The target is an acetyltransferase of the GNAT family from Ruminococcus, possibly a single domain of it.

Target sequence: MEYTFEKMPAAEQIQQLFAAVNWESAQYPQALVHGIANAQSLLTVWDDTQLAGLMTAISDGSMNVFFPYLLIDPKYQGAGIGKEMACRMLDKYAHIYRKILVCDGNKAGFYEKCGMECRTDQRPMLRIDPPVFPTVQ

Starting minibinder sequence: SLSREERIRKQIEEVVGQEEEVGKVLVETKKKKEAAEAELAATGSEDAARAIAEYDAQLKVIIGKLFQLALRHFSLKDQLQ

The two are predicted to dock like this:
Amino acid sequence: MEYTFEKMPAAEQIQQLFAAVNWESAQYPQALVHGIANAQSLLTVWDDTQLAGLMTAISDGSMNVFFPYLLIDPKYQGAGIGKEMACRMLDKYAHIYRKILVCDGNKAGFYEKCGMECRTDQRPMLRIDPPVFPTVQ
Amino acid sequence: SLSREERIRKQIEEVVGQEEEVGKVLVETKKKKEAAEAELAATGSEDAARAIAEYDAQLKVIIGKLFQLALRHFSLKDQLQ
Repeated sequence: MEYTFEKMPAAEQIQQLFAAVNWESAQYPQALVHGIANAQSLLTVWDDTQLAGLMTAISDGSMNVFFPYLLIDPKYQGAGIGKEMACRMLDKYAHIYRKILVCDGNKAGFYEKCGMECRTDQRPMLRIDPPVFPTVQ
Repeated sequence: SLSREERIRKQIEEVVGQEEEVGKVLVETKKKKEAAEAELAATGSEDAARAIAEYDAQLKVIIGKLFQLALRHFSLKDQLQ
């Protein structure tokens, strides 16, 4: 498996990965491409030419980094790829005060093994609306 | 002569090639920005600060191009169905 911060997947590869893990955002493939291209960091994992996983980071450069996506193609799950991606991304952002994400409750143990703390005194607050992009001129 | 389907698939190959080319420029420009950010943090260089602003402007254009390529890519795929 090749882990790299230096490779942008094709639009179809991104859409197929999100669809393969049944993320609702897969229905907005152009918005996904825009968001992933706009991320401060994009970590991708490759089995030769096949995209096996991706993780993104968005940050203000000093105080906060948020990890909105960590996806692994179902064919590659259970082989430690997620932990390696998370560890590499956390190492890259070691200089940032707060590293934050939101995950399903059954994934908290996974991130704790990566050195993160599950905060039970806080609650995520979400509002989900369809993405809107300005027309490019 | 190419069929309609063959013409569309050829256009998809062209878009994929453009996605690869622009994707490499995206990665290269982000690397240059990261290096300038490290220089700014280490030295306070005004030249590094100006370079960061220029790379940010370049990144906006590059990301917009990738968005337009993605629009065309999926439009072409819809024409095959």

All structures and binding outcomes described here are computed predictions, and none comes from an experiment.

## Trial 1: Position 19

Mutating glutamate 19 to tyrosine, in the binder's first helix, is predicted to be advantageous. The glutamate hydrogen-bonds to the backbone of target Ala11, whereas the tyrosine bonds to the backbone of Pro9 and lies against Ala10, Ala11 and Val33. Covering this nonpolar patch probably outweighs the packing lost between binder Ala70 and target Gln30, and between binder Lys77 and target Glu12. The variant becomes the parent sequence, on which further mutations are made.

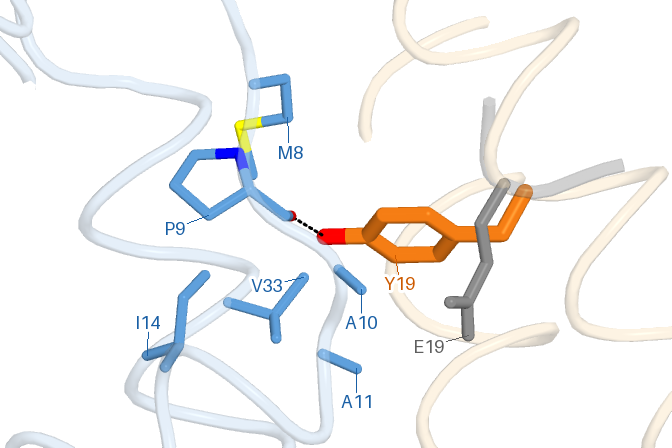
Glutamate 19 to tyrosine, with the old side chain gray, the new one orange, and target residues including Pro9, Ala11 and Val33 blue. The close-ups each come from a single predicted structure, whose polar contacts are dashed; the text counts only contacts that most of the models share.

## Trial 2: Positions 30 and 74

Changing lysine 30 to valine and phenylalanine 74 to alanine is predicted to be severely damaging. In the parent sequence, Lys30 hydrogen-bonds to the target backbone at Ala37 and Ala39, while Phe74, in the second helix, covers target Ala11, Gln15, Pro29 and Gln30. The variant cannot be placed reliably on the target, and either loss could be responsible.

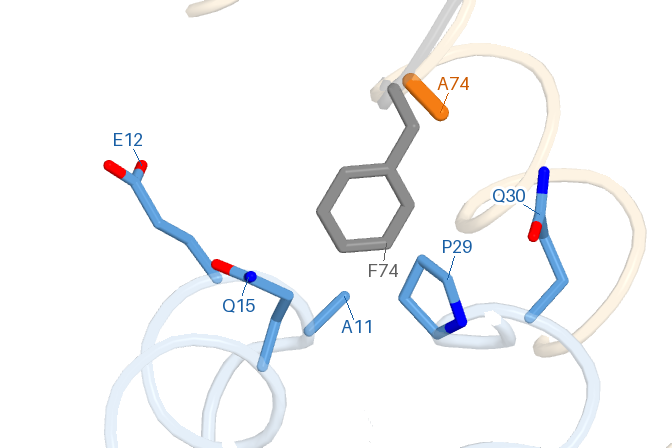
Phenylalanine 74 to alanine, overlaid on the earlier pose near target Ala11, Gln15, Pro29 and Gln30.

## Trial 3: Position 67

Mutating phenylalanine 67 to isoleucine gives a design that is inferior by the score. This second-helix position keeps target His34 and Phe133 but exchanges Gln30 and Val136 for Val33. The cost may be indirect, since binder Tyr19 loses its packing against target Ala11 and Val33, and binder Ile63 leaves target His34.

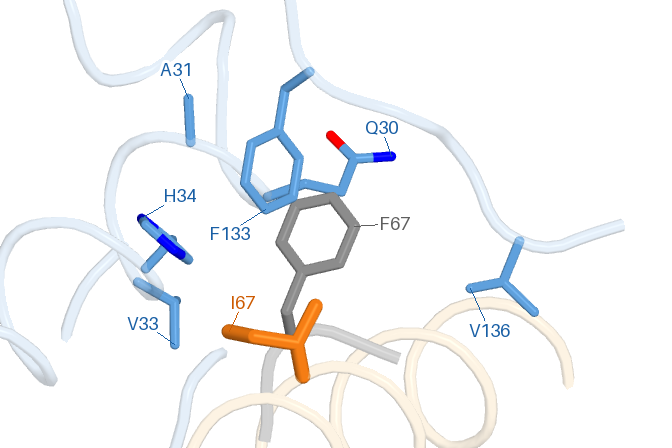
Phenylalanine 67 to isoleucine, beside target Gln30, Val33, His34 and Phe133.

## Trial 4: Positions 26 and 34

Together, leucine 26 to methionine and glutamate 34 to aspartate are predicted to be highly damaging. Both sit in the first helix. Methionine touches target Met8 and Ala37 as leucine does, but aspartate loses the salt bridge to target Lys92. Being one carbon shorter, it probably cannot reach, although a poorer fit of the methionine may also contribute.

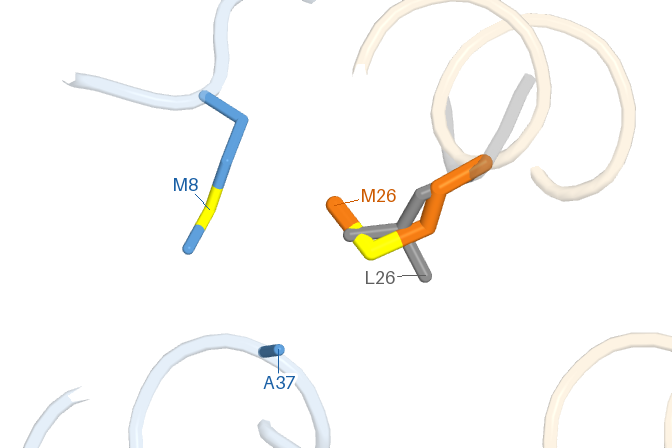
Leucine 26 to methionine, beside target Met8 and Ala37.

## Trial 5: Positions 67 and 71

The pairing of phenylalanine 67 to leucine with leucine 71 to lysine is predicted to be tolerated, without gain, so the parent sequence stands. Leu67 meets target Val33 and His34 but gives up Gln30, Phe133 and Val136. Lys71 only grazes target Gln30, against which the original leucine rests. An aromatic ring at position 67 therefore appears dispensable.

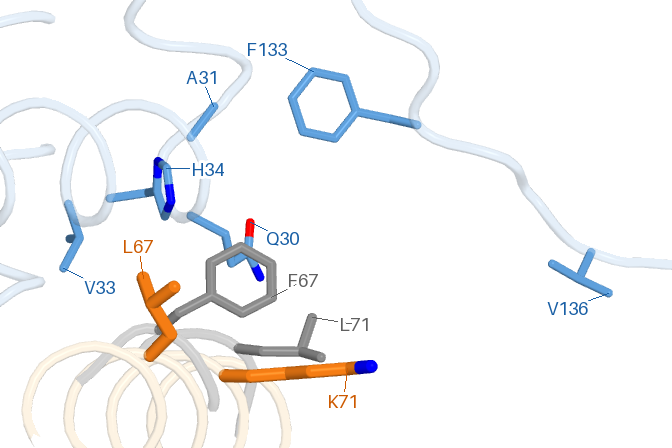
Phenylalanine 67 to leucine and leucine 71 to lysine, near target Gln30, Val33 and His34.

## Trial 6: Positions 67 and 73

With phenylalanine 67 to aspartate and histidine 73 to tyrosine, the design is superior by the score. Asp67 stays against target His34 and Phe133 and adds a hydrogen bond to the histidine. Tyr73 lies against target Glu12 and hydrogen-bonds to it, whereas His73 hardly reaches it. Each mutation gives a polar target side chain a partner, but their contributions cannot be separated. Both enter the parent sequence.

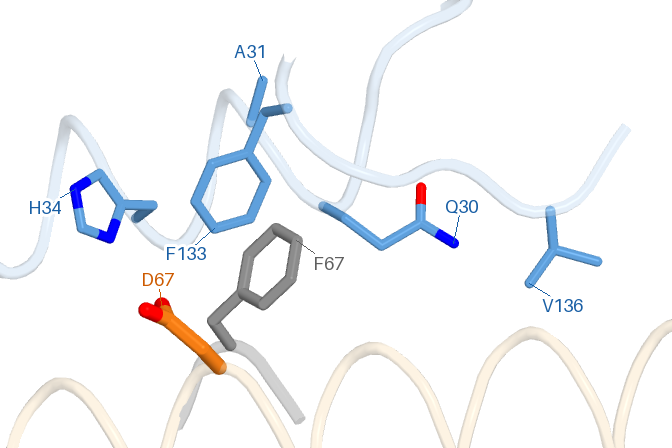
Phenylalanine 67 to aspartate, beside target His34 and Phe133.

## Trial 7: Positions 39 and 43

Mutating glutamate 39 to lysine and threonine 43 to serine is predicted to be neutral. Neither first-helix position has a lasting contact with the target before or after, which may explain why even a charge reversal matters little. The pair is not adopted.

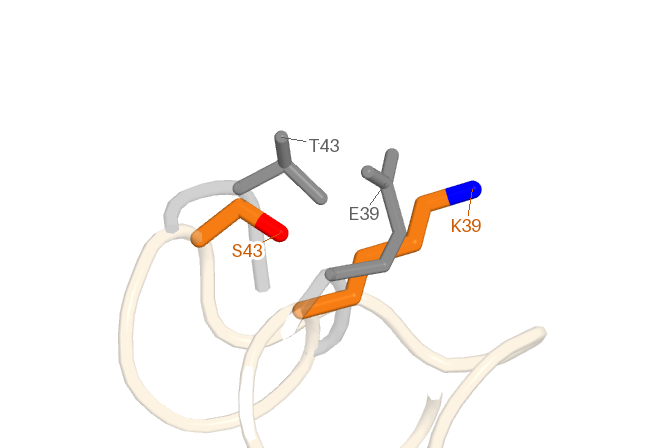
Glutamate 39 to lysine and threonine 43 to serine, with no target residue nearby.

## Trial 8: Positions 66 and 73

Changing leucine 66 to alanine and tyrosine 73 to phenylalanine makes the design far inferior by the score. Phe73 still touches target Glu12 but lacks the hydroxyl for a hydrogen bond, and Ala66 loses the leucine's light contact with target Met8 and Ala37. The first helix is affected too: Tyr19 loses its bond to target Pro9 and its packing on Ala11, and binder Leu26 leaves target Met8. Leu66 may brace these residues, though the missing hydroxyl could matter as much.

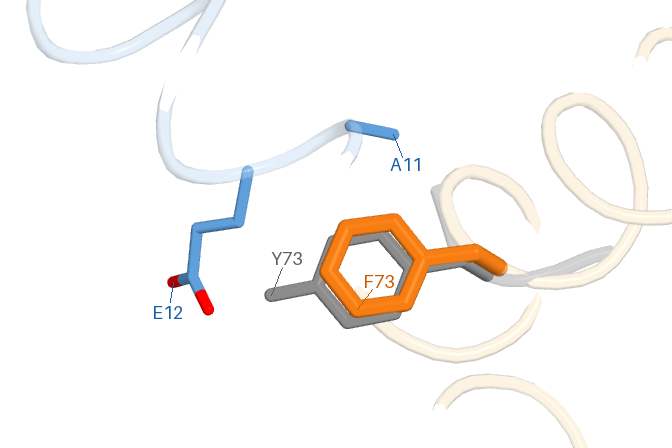
Tyrosine 73 to phenylalanine, beside target Ala11 and Glu12.

## Trial 9: Positions 38 and 78

The mutations alanine 38 to lysine and aspartate 78 to glutamate leave the design about level by the score. Binder position 38 engages the target in neither form. Near the end of the second helix, Asp78 rests on target Val136, while Glu78 only brushes Val136 and Gln137, suggesting that this contact counts for little. Neither mutation is kept.

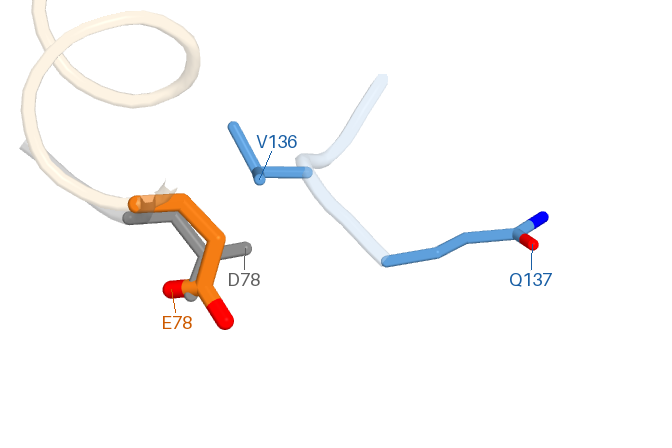
Aspartate 78 to glutamate, beside target Val136 and Gln137.

## Trial 10: Positions 34 and 77

Combining glutamate 34 to serine with lysine 77 to tyrosine is predicted to be strongly damaging. Binder Glu34 forms a salt bridge with target Lys92, as binder Lys77 does with target Glu12, and the uncharged replacements hold no stable contact. At least one of these charge pairs is probably important.

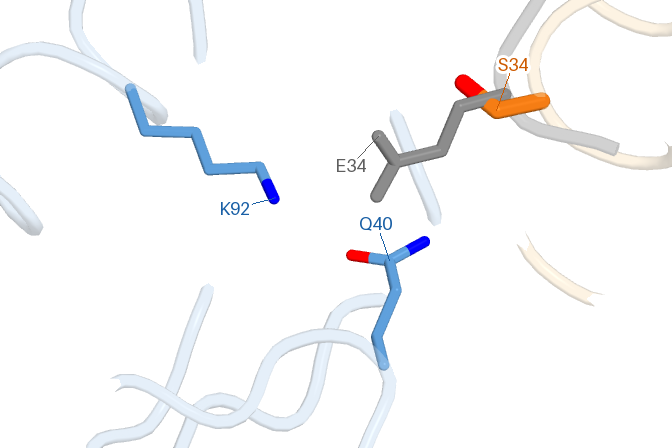
Glutamate 34 to serine, near target Gln40 and Lys92.

## Trial 11: Position 1

Mutating serine 1 to glycine is predicted to be tolerated, with no advantage. Neither residue, at the binder's amino terminus, makes a persistent contact with the target. The parent sequence keeps its serine.

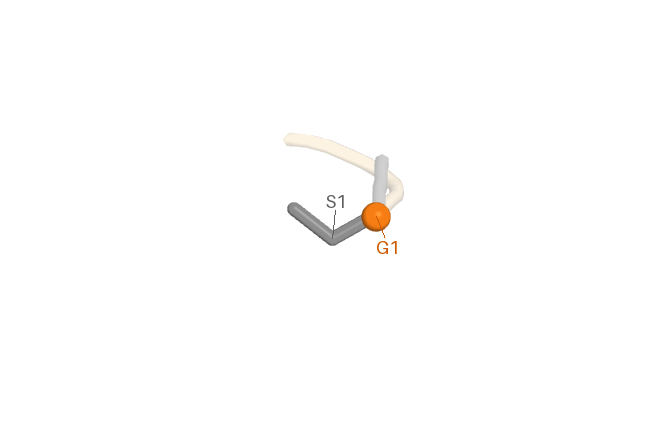
Serine 1 to glycine, with no target residue nearby.

## Trial 12: Positions 43 and 71

Changing threonine 43 to serine and leucine 71 to isoleucine is predicted to be advantageous, and both mutations join the parent sequence. Leu71 touches only target Gln30, whereas Ile71 also meets the target's carboxy-terminal tail, from Pro134 to Gln137. Isoleucine branches closer to the backbone, a shape that may fit this tail better. It is the likelier source of the gain, though untested alone, because Ser43 stays off the interface and is part of the neutral pair in trial 7.

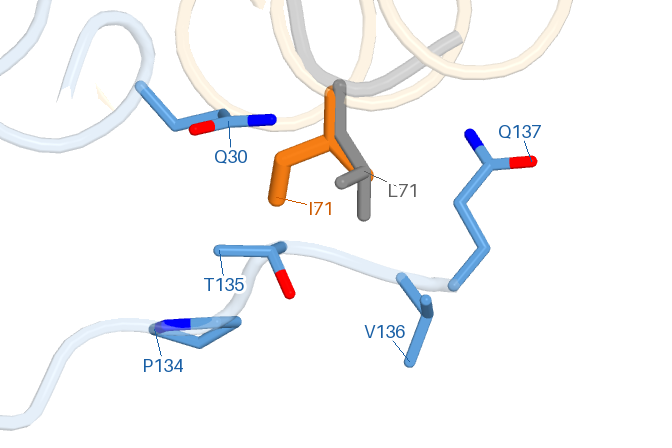
Leucine 71 to isoleucine, beside target Gln30 and Pro134 through Gln137.

## Trial 13: Positions 34 and 74

A variant combining glutamate 34 to leucine and phenylalanine 74 to leucine is far inferior by the score. It lacks both the charge that pairs with target Lys92 and the ring that covers target Ala11, Gln15, Pro29 and Gln30. No dependable arrangement of the complex emerges, so the new contacts are unknown and neither mutation can be singled out.

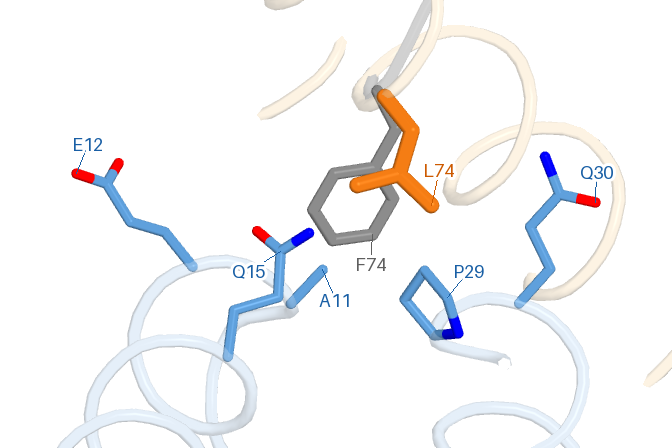
Phenylalanine 74 to leucine, with target Ala11, Gln15, Pro29 and Gln30.

## Trial 14: Positions 26 and 71

Mutating leucine 26 to threonine and isoleucine 71 to valine is predicted to be very damaging. The smaller, more polar Thr26 scarcely reaches target Met8 and Ala37, and Val71 keeps target Gln30 but loses the tail. Reduced nonpolar packing on either helix, or both, is a plausible cause.

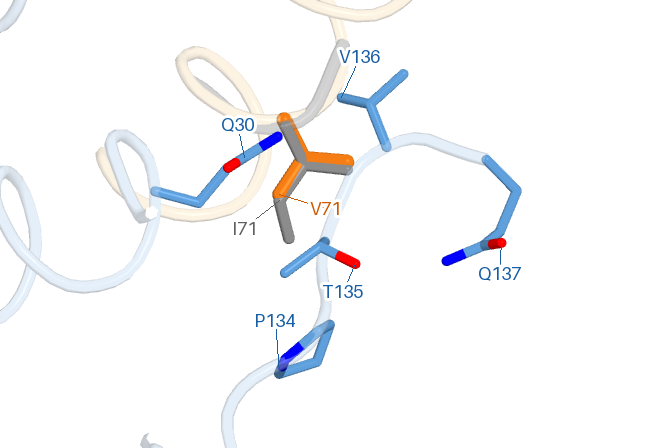
Isoleucine 71 to valine, near target Gln30 and Pro134 through Gln137.

## Trial 15: Position 63

The single mutation of isoleucine 63 to tyrosine is markedly inferior by the score. Both side chains lie against target Ala37 and Asn38, so the local contacts do not explain the result. However, binder Leu26 and Leu66 both lose target Met8, suggesting that the bulky ring disturbs the seating of the helices.

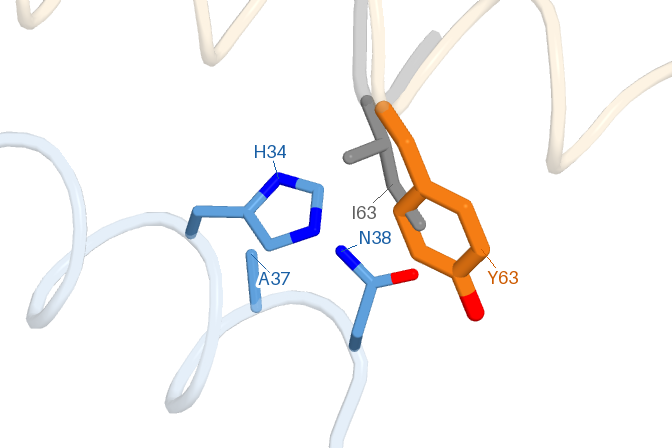
Isoleucine 63 to tyrosine, beside target His34, Ala37 and Asn38.

## Trial 16: Positions 19 and 71

Together, tyrosine 19 to glutamine and isoleucine 71 to glutamate are predicted to be severely damaging. Gln19 loses the bond to target Pro9 and merely skims Ala10 and Ala11, while Glu71 retains only target Gln30. Binder Leu66, Phe74 and Lys77 also lose their respective contacts with target Met8, Gln30 and Glu12. Flexible polar side chains seem to replace the packing poorly at one or both sites.

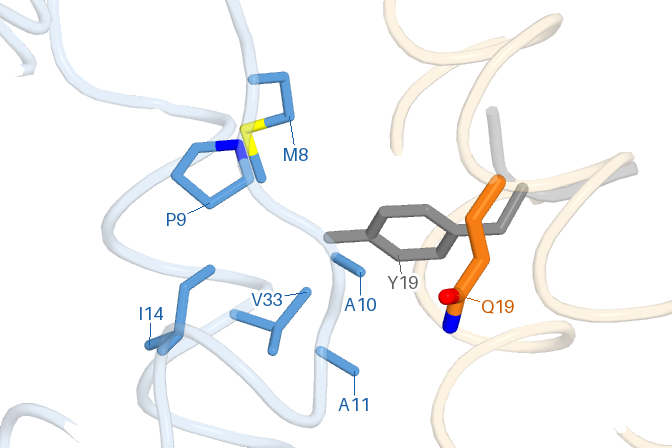
Tyrosine 19 to glutamine, near target Pro9, Ala10, Ala11 and Val33.

## Trial 17: Position 68

Changing glutamine 68 to threonine, in the second helix, is predicted to be neutral. A backbone hydrogen bond with target Gln137 gives way to a faint contact, so that bond probably contributes little. The parent sequence is unchanged.

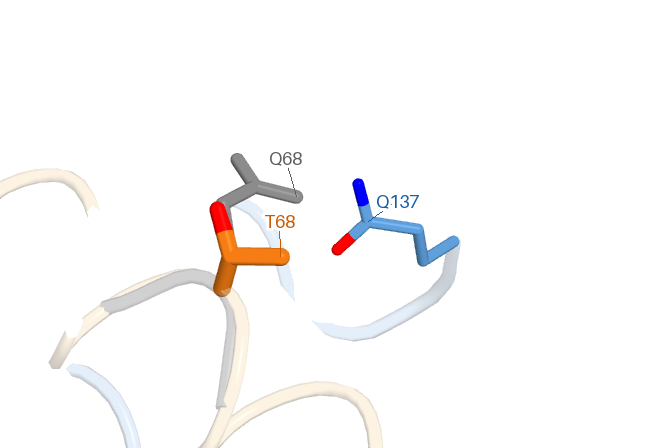
Glutamine 68 to threonine, beside target Gln137.

## The resulting design

The best design is the one from trial 12, which is far superior to the start by the score. It carries the new residues Tyr19, Ser43, Asp67, Ile71 and Tyr73.

Final sequence: SLSREERIRKQIEEVVGQYEEVGKVLVETKKKKEAAEAELAASGSEDAARAIAEYDAQLKVIIGKLDQLAIRYFSLKDQLQ

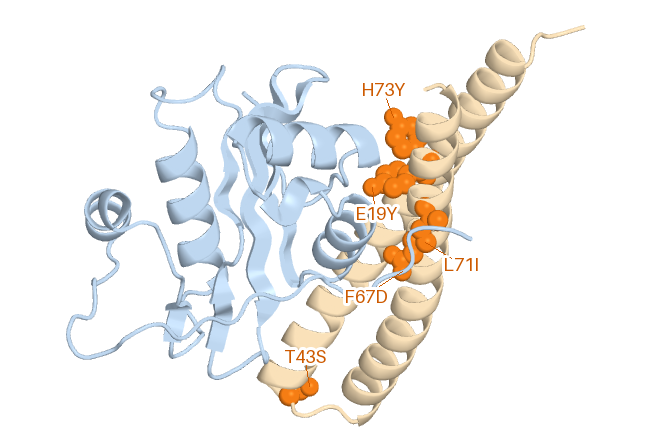
The final complex, with the target pale blue, the binder pale orange, and side chains that differ from the start as orange spheres.

## What the target asks of a binder

On the binder's first helix, the predictions favor tyrosine at position 19, which covers target Met8 through Ala11 and Val33 while bonding to the backbone. This is the only gain traced to a single mutation. They also favor retaining Leu26 against target Met8 and Ala37, Lys30 for hydrogen bonds to the target backbone, and Glu34, an acid long enough to reach target Lys92.

On the second helix, the favored packing comes from aliphatic Ile63 and Leu66 near target Ala37 and Met8, Ile71 against the target's tail, and aromatic Phe74 over target Pro29 and its surroundings. The favored polar groups are Asp67 facing target His34, and Tyr73 and Lys77 facing target Glu12. Most of these preferences rest on paired mutations and are individually less certain.

The predictions argue against isoleucine at binder position 67, a bulky ring at 63, shrinking the other packing residues, and breaking the salt bridges. Mutations away from the interface or at its edge are generally predicted to be tolerated, but to offer little.